# Reshaping a minibinder for a Streptomyces zeta toxin domain protein

The target was a zeta toxin domain-containing protein from Streptomyces. Its binding site was formed by helices and neighbouring loops, and mixed aromatic and aliphatic side chains with acidic groups and several arginines.

Target sequence: MEGLLAEHEGVILGDRHKETPTWAFLTANLGRLKSAGVKTVYLESLREDSHQAEIDAYLRSGTLSDGLNHFLSEYDRINDVIGRGMTQFLPEARRQGVRVVGVDGMPARWQRGPESSHRRAATMNTYAEQAVRRDREGREDPGKYLMELGTAHGAAHRSDSGAPVSFDGQEFPAVFPGMSDLLGVPAVTYTDREHPDASGLRRIRPGERK

Starting design, a helical minibinder of 65 residues: MLKELVKRFGIAETLLYFGRKNDGDFIKVFEKSLERELTEEEKKAVDEFFSKDPDVVEKELKKYE

This is the structural model for those sequences.
């Protein structure tokens, strides 16, 4: 991780939805990541358009709004990480002085039907790229970053059919660029799903979904 | 019943966010949030409601906010 941060503006860390080590990894290592130059952690799990103001207020003051507290509690419960989840991570980020910025901005509706996974990847990756660029362009010294997201977003995503996918008057290519391609930074994930701290990291492969 | 389940999340967008992250499996979302299994009656109500058009679901959920 530190070696990649020495050579790049940021690193993308992919996780797998069933695995919860991401919060434990981030909480345990945030001091080291800060020392390696990380000033910002971008989270797929947070919405830029609804939670960011409350997160910013918390990071400034230490006061956790009722709305944000409820969201964090439900997040940890729904993802089976009570006591070791986002509720533990956010105070550590404040203690280290590391910014936490949500990059999720897809409509709050679910998408169904053929190729919903590819449509979701394409729209989420596009939104997240622009969110990161807007945040960094607005800052005099943005430093380095870590971006957390599901592994399927890190490298190129292939349509289920192998053909381009059309919806809402737009066509998306059969192979949509991953966040690594869009942001020009390396994307890695855990080699050991149960003990990520012990096994190290590897590059996410094109087409890798989970 | 459904109204009480929905109010647990406070706002429609939070519930829909978790539904999106769980591939539209709202039964799973509610069971995890409540830390219990839903009854068969509850499961039926959830499935019937969330089988509708997502735009209709969003509009109707906002009535419970």
């Amino acid at each position: 991780m530190e070696g990649l941060l020495a050579e790049h503006e940021g690193v993308i860390l992919g996780d797998r939805h069933k695995e919860t080590p991401t919060w434990a990894f981030l909480t345990a290592n945030l001091g080291r990541l800060k020392s390696a130059g990380v000033k910002t952690v971008y989270l797929e799990s947070l919405r830029e358009d609804s939670h960011q103001a409350e997160i910013d207020a918390y990071l400034r003051s230490g006061t956790l709004s009722d709305g944000l507290n409820h969201f964090l509690s439900e997040y940890d419960r729904i993802n089976d990480v009570i006591g070791r989840g986002m509720t533990q991570f956010l105070p550590e980020a404040r203690r280290q002085g590391v910014r936490v910025v949500g990059v999720d901005g897809m409509p709050a509706r679910w998408q169904r039907g053929p190729e919903s996974s590819h449509r979701r990847a394409a729209t989420m990756n596009t939104y997240a790229e622009q969110a990161v660029r807007r945040d960094r362009e607005g800052r005099e010294d943005p430093g380095k970053y870590l971006m957390e997201l599901g592994t399927a977003h890190g490298a190129a995503h292939r349509s289920d059919s192998g053909a381009p996918v059309s919806f809402d008057g737009q066509e998306f290519p059969a192979v949509f660029p991953g966040m690594s391609d869009l942001l020009g930074v390396p994307a890695v994930t855990y080699t050991d799903r149960e003990h990520p701290d012990a096994s190290g990291l590897r590059r996410i492969r094109p087409g890798e979904r989970k | 019943m459904l109204k009480e389940l929905v109010k647990r999340f406070g706002i429609a967008e939070t519930l829909l966010y978790f539904g999106r992250k769980n591939d539209g499996d709202f039964i799973k979302v509610f069971e995890k949030s409540l830390e219990r299994e839903l009854t068969e009656e509850e499961k039926k109500a959830v499935d019937e409601f969330f089988s509708k058009d997502p735009d209709v679901v969003e509009k109707e959920l906002k009535k419970y906010e």

All structures and binding outcomes here were computed, and none was measured. Each mutant was made from the best design so far, the baseline, and compared with it.

## 1. Binder positions 8, 17 and 26

What valine in place of Arg8, phenylalanine in place of Tyr17 and isoleucine in place of Phe26 produced was weaker predicted binding. Arg8 had formed a salt bridge with target Glu74, Tyr17 had hydrogen-bonded to the backbone of target Ser45, and Phe26 had rested against target Trp110. The edits removed a charge, a hydroxyl and an aromatic ring together. The mutant could not be placed reliably on the target, and no single loss could be blamed.

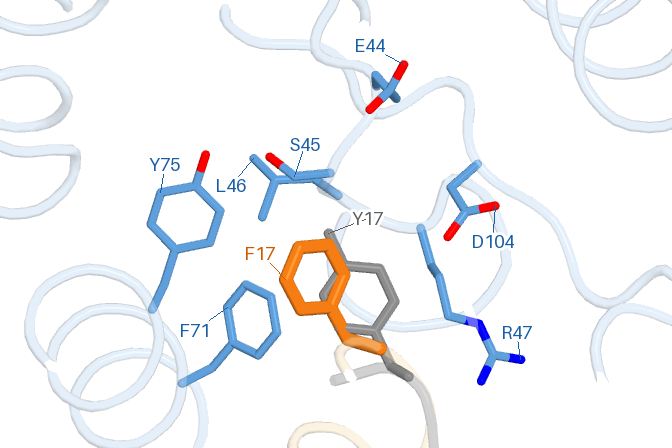
Phenylalanine (orange) in place of binder Tyr17 (gray), with target residues including Ser45, Arg47 and Phe71 in blue. In every panel, a dashed line is a polar contact in that particular model; some don't hold up in repeat predictions, and the text doesn't count them.

## 2. Binder positions 17 and 54

Relative to the baseline, asparagine in place of Tyr17 and alanine in place of Pro54 seemed to leave predicted complex formation unaffected. On helix 2, Asn17 still lay against target Arg47 but gave up the tyrosine's contacts with Ser45 and Phe71. Packing around target Trp110 also thinned, with Ala54 only grazing it. Binder Thr14, however, now met target Phe71, and such gains may have offset the losses. The starting design remained the baseline.

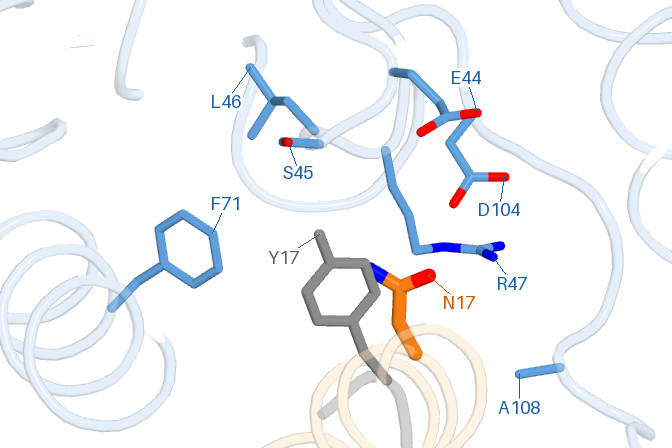
Asparagine in place of binder Tyr17, near target Ser45, Arg47 and Phe71.

## 3. Binder positions 13 and 17

The mutant with glutamine in place of Glu13 and serine in place of Tyr17 was predicted to bind more strongly than the baseline. Gln13 exchanged a salt bridge with target Arg47 for hydrogen bonding and packing, while Ser17 only brushed target Arg47 and Asp104. Binder Thr14 again settled against target Phe71, suggesting that removing the tyrosine let helix 2 sit differently. Neither edit was tested alone, and both were carried forward.

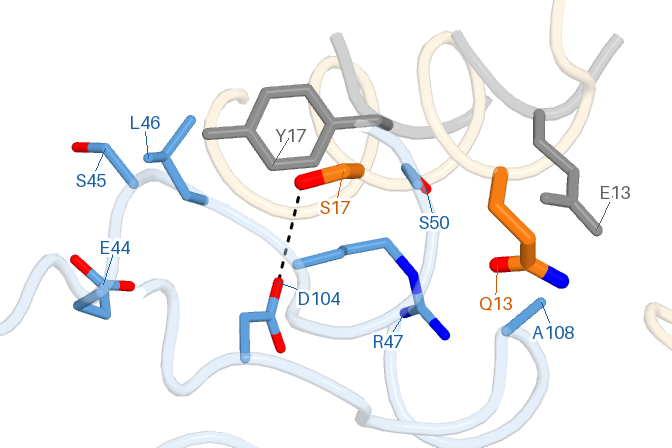
Serine in place of binder Tyr17 and glutamine in place of Glu13, near target Ser45, Arg47 and Asp104.

## 4. Binder positions 13, 50 and 53

Tryptophan in place of Gln13, glutamine in place of Phe50 and tryptophan in place of Asp53 produced much weaker predicted binding. Gln13 had hydrogen-bonded to target Arg47, whereas Phe50 had only skimmed target Arg112 and the loop residue Asp53 had no lasting partner. A bulky indole might have crowded Arg47, but no trustworthy complex emerged in which to check that.

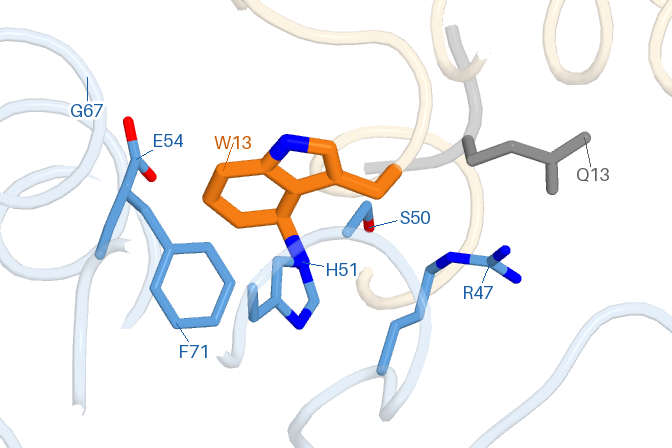
Tryptophan in place of binder Gln13, near target Arg47, Ser50, His51 and Phe71.

## 5. Binder positions 32, 51 and 52

Glutamine in place of Lys32, alanine in place of Ser51 and glutamate in place of Lys52 seemed to strongly disfavor the modelled complex. Lys32, on helix 3, had lain against target Ile78 and paired with Asp80, while the other two residues had made little or no contact. Neutral glutamine cannot form that salt bridge, a plausible cost, although the edits came together and the mutant's placement was uncertain.

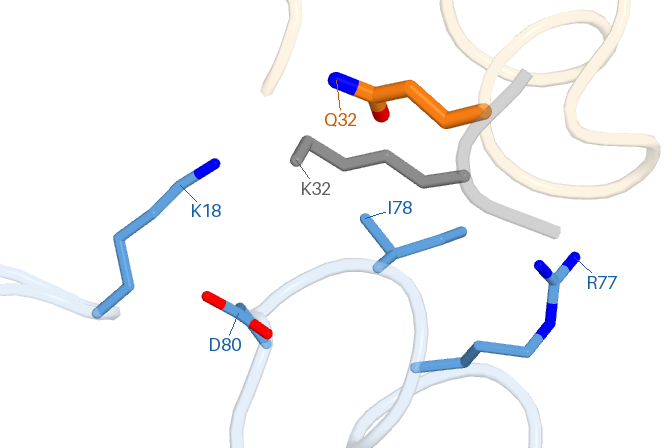
Glutamine in place of binder Lys32, near target Arg77, Ile78 and Asp80.

## 6. Binder positions 8 and 32

Built with methionine in place of Arg8 and alanine in place of Lys32, this mutant was predicted to be a far weaker binder than the baseline. The original side chains had formed salt bridges with target Glu74 and Asp80, respectively, and neither replacement carried a charge. Lost attraction to this acidic stretch was a reasonable explanation, but there was no dependable binding geometry to confirm it.

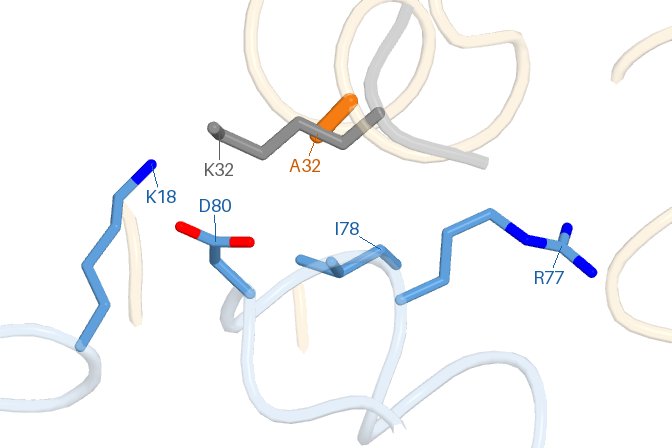
Alanine in place of binder Lys32, near target Lys18, Ile78 and Asp80.

## 7. Binder position 21

What phenylalanine in place of Lys21 produced was much weaker predicted binding. In the baseline, this helix 2 lysine had made only glancing contact with target His17, Glu44 and Ser45. The ring packed against Glu44 and Ser45, so closer contact did not help. I suspect that a large, rigid, nonpolar group shielded these polar residues from water without offering hydrogen bonds in return.

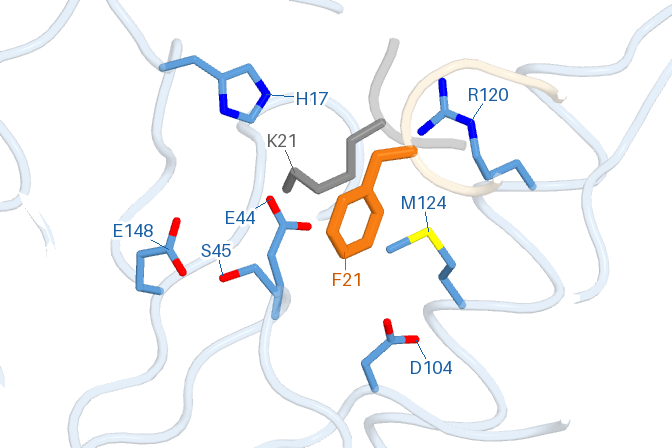
Phenylalanine in place of binder Lys21, near target His17, Glu44 and Ser45.

## 8. Binder position 11

Relative to the baseline, glutamine in place of Ile11 was predicted to disfavor complex formation. The isoleucine, in the loop before helix 2, had packed against target Ser50, and glutamine hydrogen-bonded to it instead. Farther away, binder Ser33 lost contacts with target Arg77 and Ile78, though binder Glu35 regained a salt bridge to Arg77. The new polar interactions apparently did not repay what was lost.

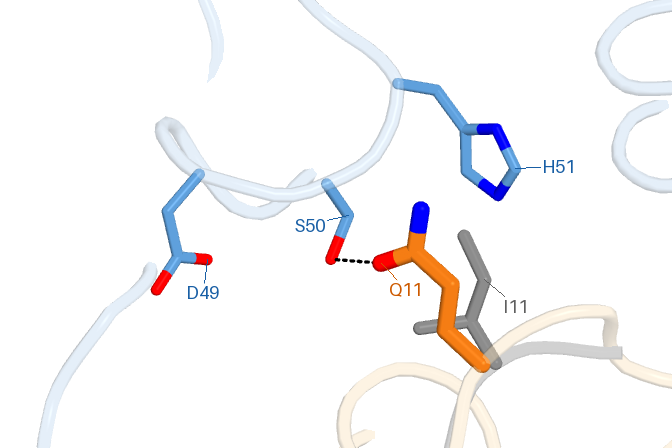
Glutamine in place of binder Ile11, near target Asp49, Ser50 and His51.

## 9. Binder position 14

The mutant with aspartate in place of Thr14 was computed to be the stronger binder, and it became the baseline. Both residues hydrogen-bonded to target His51 and packed against Phe71, so the contacts did not explain the gain. A negative charge near target Arg47 may have helped, although no salt bridge appeared in this model.

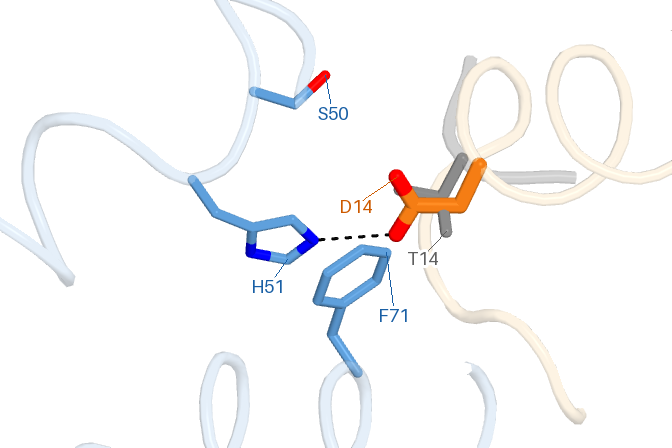
Aspartate in place of binder Thr14, near target Ser50, His51 and Phe71.

## 10. Binder positions 13, 21 and 58

Glutamate in place of Gln13, glutamine in place of Lys21 and tyrosine in place of Glu58 produced tighter predicted binding, and all three were kept. Lys21 had by now been hydrogen-bonding to the backbone of target Glu44; Gln21 bonded to that of Ser45 instead and packed against it. The restored Glu13 made a backbone hydrogen bond with target Arg47, which also gained a salt bridge from binder Asp14 and a hydrogen bond from binder Ser17. Tyr58 had no persistent target contact. The richer polar network probably mattered, but no edit could be credited individually.

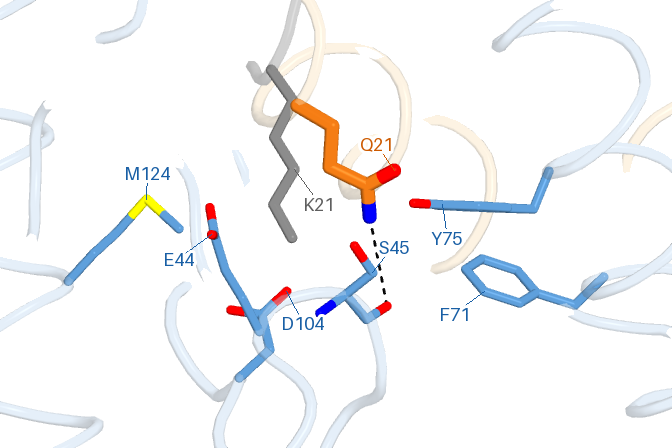
Glutamine in place of binder Lys21, near target Glu44, Ser45 and Tyr75.

## 11. Binder position 32

Against the new baseline, valine in place of Lys32 seemed to disfavor the predicted complex. Valine kept the packing against target Ile78 and added packing and a backbone hydrogen bond with Arg77, but the salt bridge to Asp80 disappeared. This single edit supported the inference that the lysine's charge mattered, consistent with the mutants carrying glutamine or alanine here.

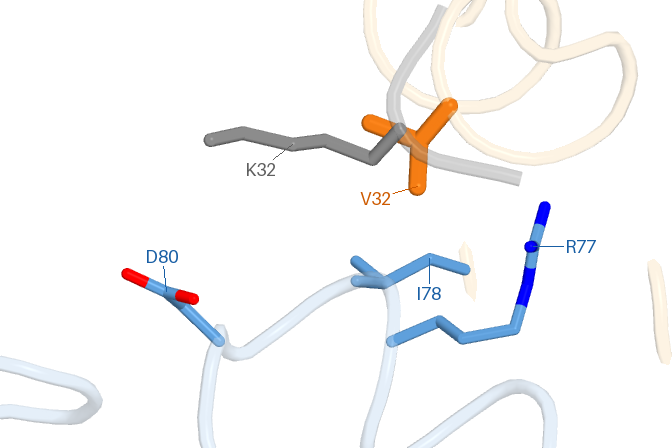
Valine in place of binder Lys32, near target Arg77, Ile78 and Asp80.

## 12. Binder position 18

With valine in place of Phe18, the mutant was predicted to be much the weaker binder. The phenylalanine had reached from helix 2 across target Phe71, Glu74, Tyr75 and Ile78. Valine reached only Phe71 and Ile78. It was probably too small to cover this largely hydrophobic helical face, and a new hydrogen bond from binder Ser17 to target Asp104 did not compensate.

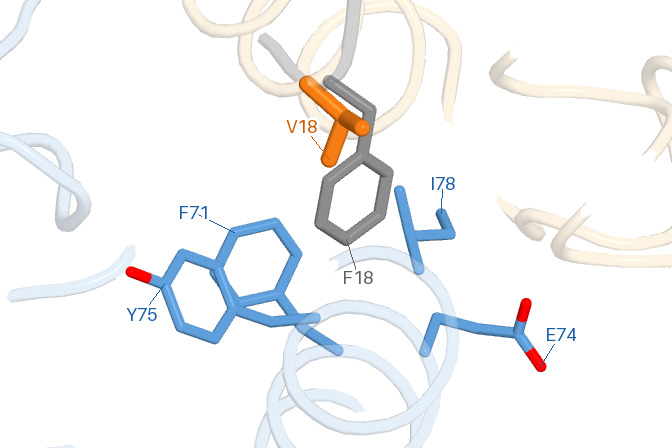
Valine in place of binder Phe18, near target Phe71, Glu74, Tyr75 and Ile78.

## 13. Binder positions 14, 20 and 29

What alanine in place of Asp14, glutamate in place of Arg20 and arginine in place of Val29 produced was far weaker predicted binding. No reliable arrangement of the complex was found, leaving only the old contacts as a guide. Asp14 had engaged target Arg47, His51 and Phe71, Arg20 had paired with target Asp104, and Val29 had grazed target Ile78. Removing one salt bridge and turning another into likely repulsion could both have contributed.

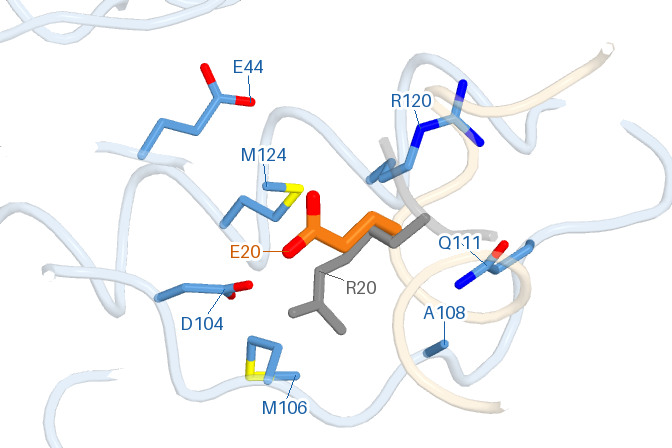
Glutamate in place of binder Arg20, laid onto the baseline's pose near target Asp104, Ala108, Arg120 and Met124.

## 14. Binder positions 19, 33 and 35

Alanine in place of Gly19, alanine in place of Ser33 and glycine in place of Glu35 were predicted to disfavor complex formation markedly. Ala33 lacked the serine's hydrogen bond to target Glu74, and Gly35 lost the glutamate's packing and salt bridge with target Arg77. Position 19 had no stable target contact before or after. Binder Asp14 also lost its salt bridge to target Arg47, suggesting that the combined disturbance spread across the interface.

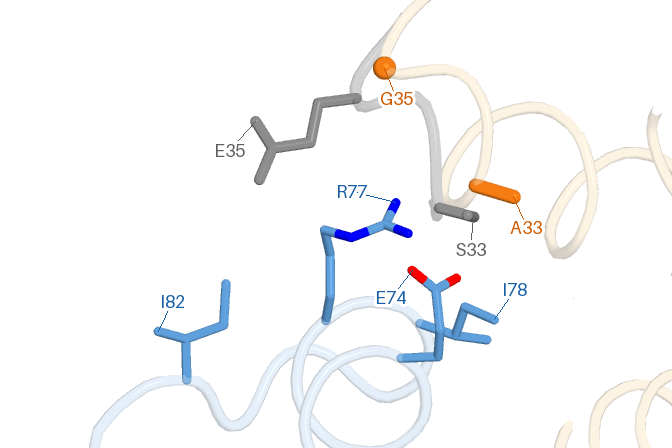
Alanine in place of binder Ser33 and glycine in place of Glu35, near target Glu74, Arg77 and Ile78.

## 15. Binder positions 50 and 55

The mutant carrying glutamine in place of Phe50 and tyrosine in place of Asp55 was modelled as a much weaker binder. Position 50 stayed at the fringe of target Arg112, but Tyr55, on helix 5, found nothing to replace the aspartate's salt bridge with target Arg109. Binder Gly24 also lost its backbone hydrogen bond to Arg112. The missing charge was one candidate cause; another was that removing Phe50 unsettled the binder's own packing.

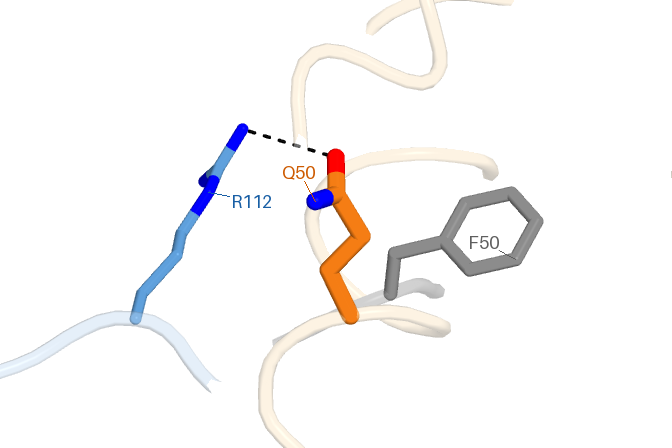
Glutamine in place of binder Phe50, near target Arg112.

## 16. Binder position 21

Leucine in place of Gln21 produced essentially unaltered predicted binding, so glutamine stayed. Leucine gave up the hydrogen bond to the backbone of target Ser45 and packed against Glu44 and Ser45. That bond therefore looked replaceable. The earlier result with phenylalanine, though on a different baseline, probably reflected the ring's size and shape more than its lack of polarity.

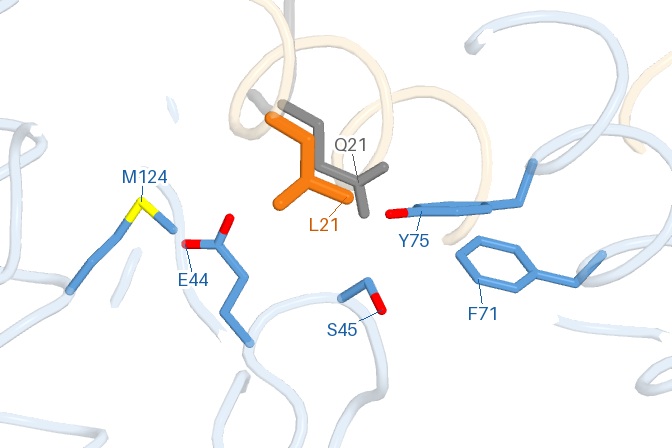
Leucine in place of binder Gln21, near target Glu44, Ser45 and Tyr75.

## 17. Binder positions 20 and 33

Relative to the baseline, valine in place of Arg20 and tyrosine in place of Ser33 seemed to heavily disfavor the modelled complex. Arg20 had paired with target Asp104 while lying against Ala108, Arg120 and Met124; valine touched target Arg109 and Trp110 instead. Tyr33 leaned on target Glu74 without the serine's hydrogen bond. Each edit traded a polar interaction with a carboxylate for simple packing, and either or both may have been responsible.

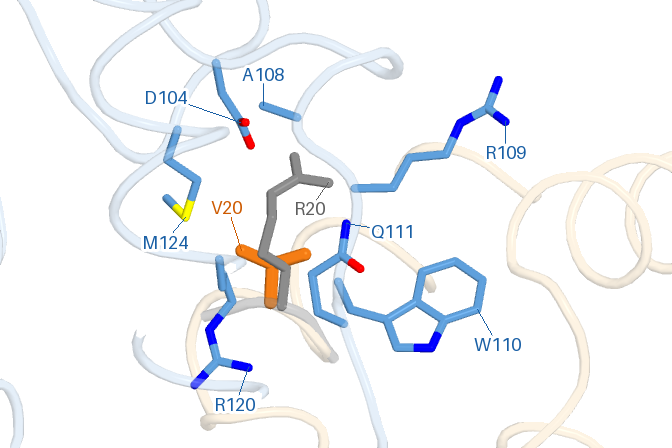
Valine in place of binder Arg20, near target Asp104, Arg109, Trp110 and Arg120.

## 18. Binder position 19

The mutant with asparagine in place of Gly19 was predicted to be by far the weaker binder. The glycine, in helix 2, had made no sustained target contact, and asparagine only brushed target Trp110. Elsewhere, despite some new packing, binder Asp23 lost its salt bridge and packing with target Arg120, and binder Phe9 came away from target Glu74. I would infer that a side chain here shifted neighbouring parts of the binder, which would also fit the mutant containing Ala19.

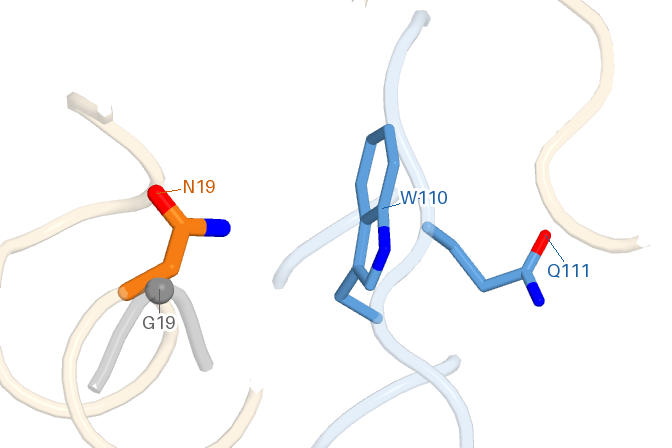
Asparagine in place of binder Gly19, near target Trp110 and Gln111.

## The resulting design and what the target wants

The best design overall was mutant 10, predicted to bind far better than the start. It carried serine in place of Tyr17, aspartate in place of Thr14, glutamine in place of Lys21 and tyrosine in place of Glu58, with position 13 back at glutamate.

Final sequence: MLKELVKRFGIAEDLLSFGRQNDGDFIKVFEKSLERELTEEEKKAVDEFFSKDPDVVYKELKKYE

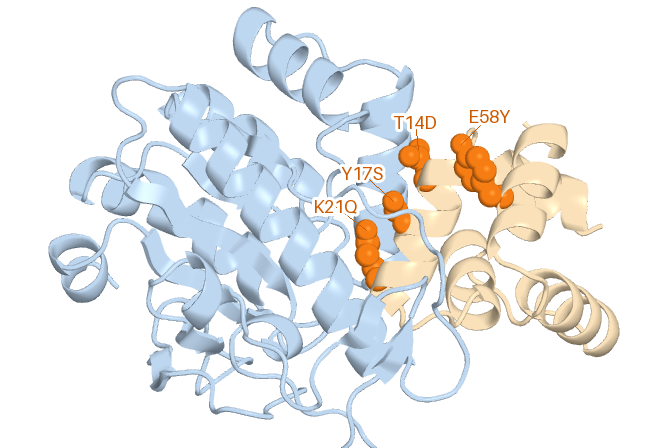
The whole final complex, with the target in pale blue, the binder in pale orange and the side chains that differ from the start as orange spheres.

The predictions favored an interface built around binder helix 2, with a broad aromatic side chain at position 18 covering target Phe71, Tyr75 and Ile78. They favored aspartate at 14, beside target Arg47 and His51, and, in combination with other edits, a small polar residue at 17. Position 21 accepted a medium-sized side chain, either glutamine or leucine.

Around that centre, they favored complementary charges and hydrogen bonds. The clearest case was binder Lys32 facing target Asp80. Combined edits also supported keeping binder Arg20, Ser33, Glu35 and Asp55, opposite target Asp104, Glu74, Arg77 and Arg109, respectively.

The models argued against shrinking binder Phe18, putting a bulky ring at 21, replacing Ile11 with a polar amide, or trading salt bridges for extra packing. They also favored leaving binder Gly19 without a side chain, even though it had no steady partner on the target.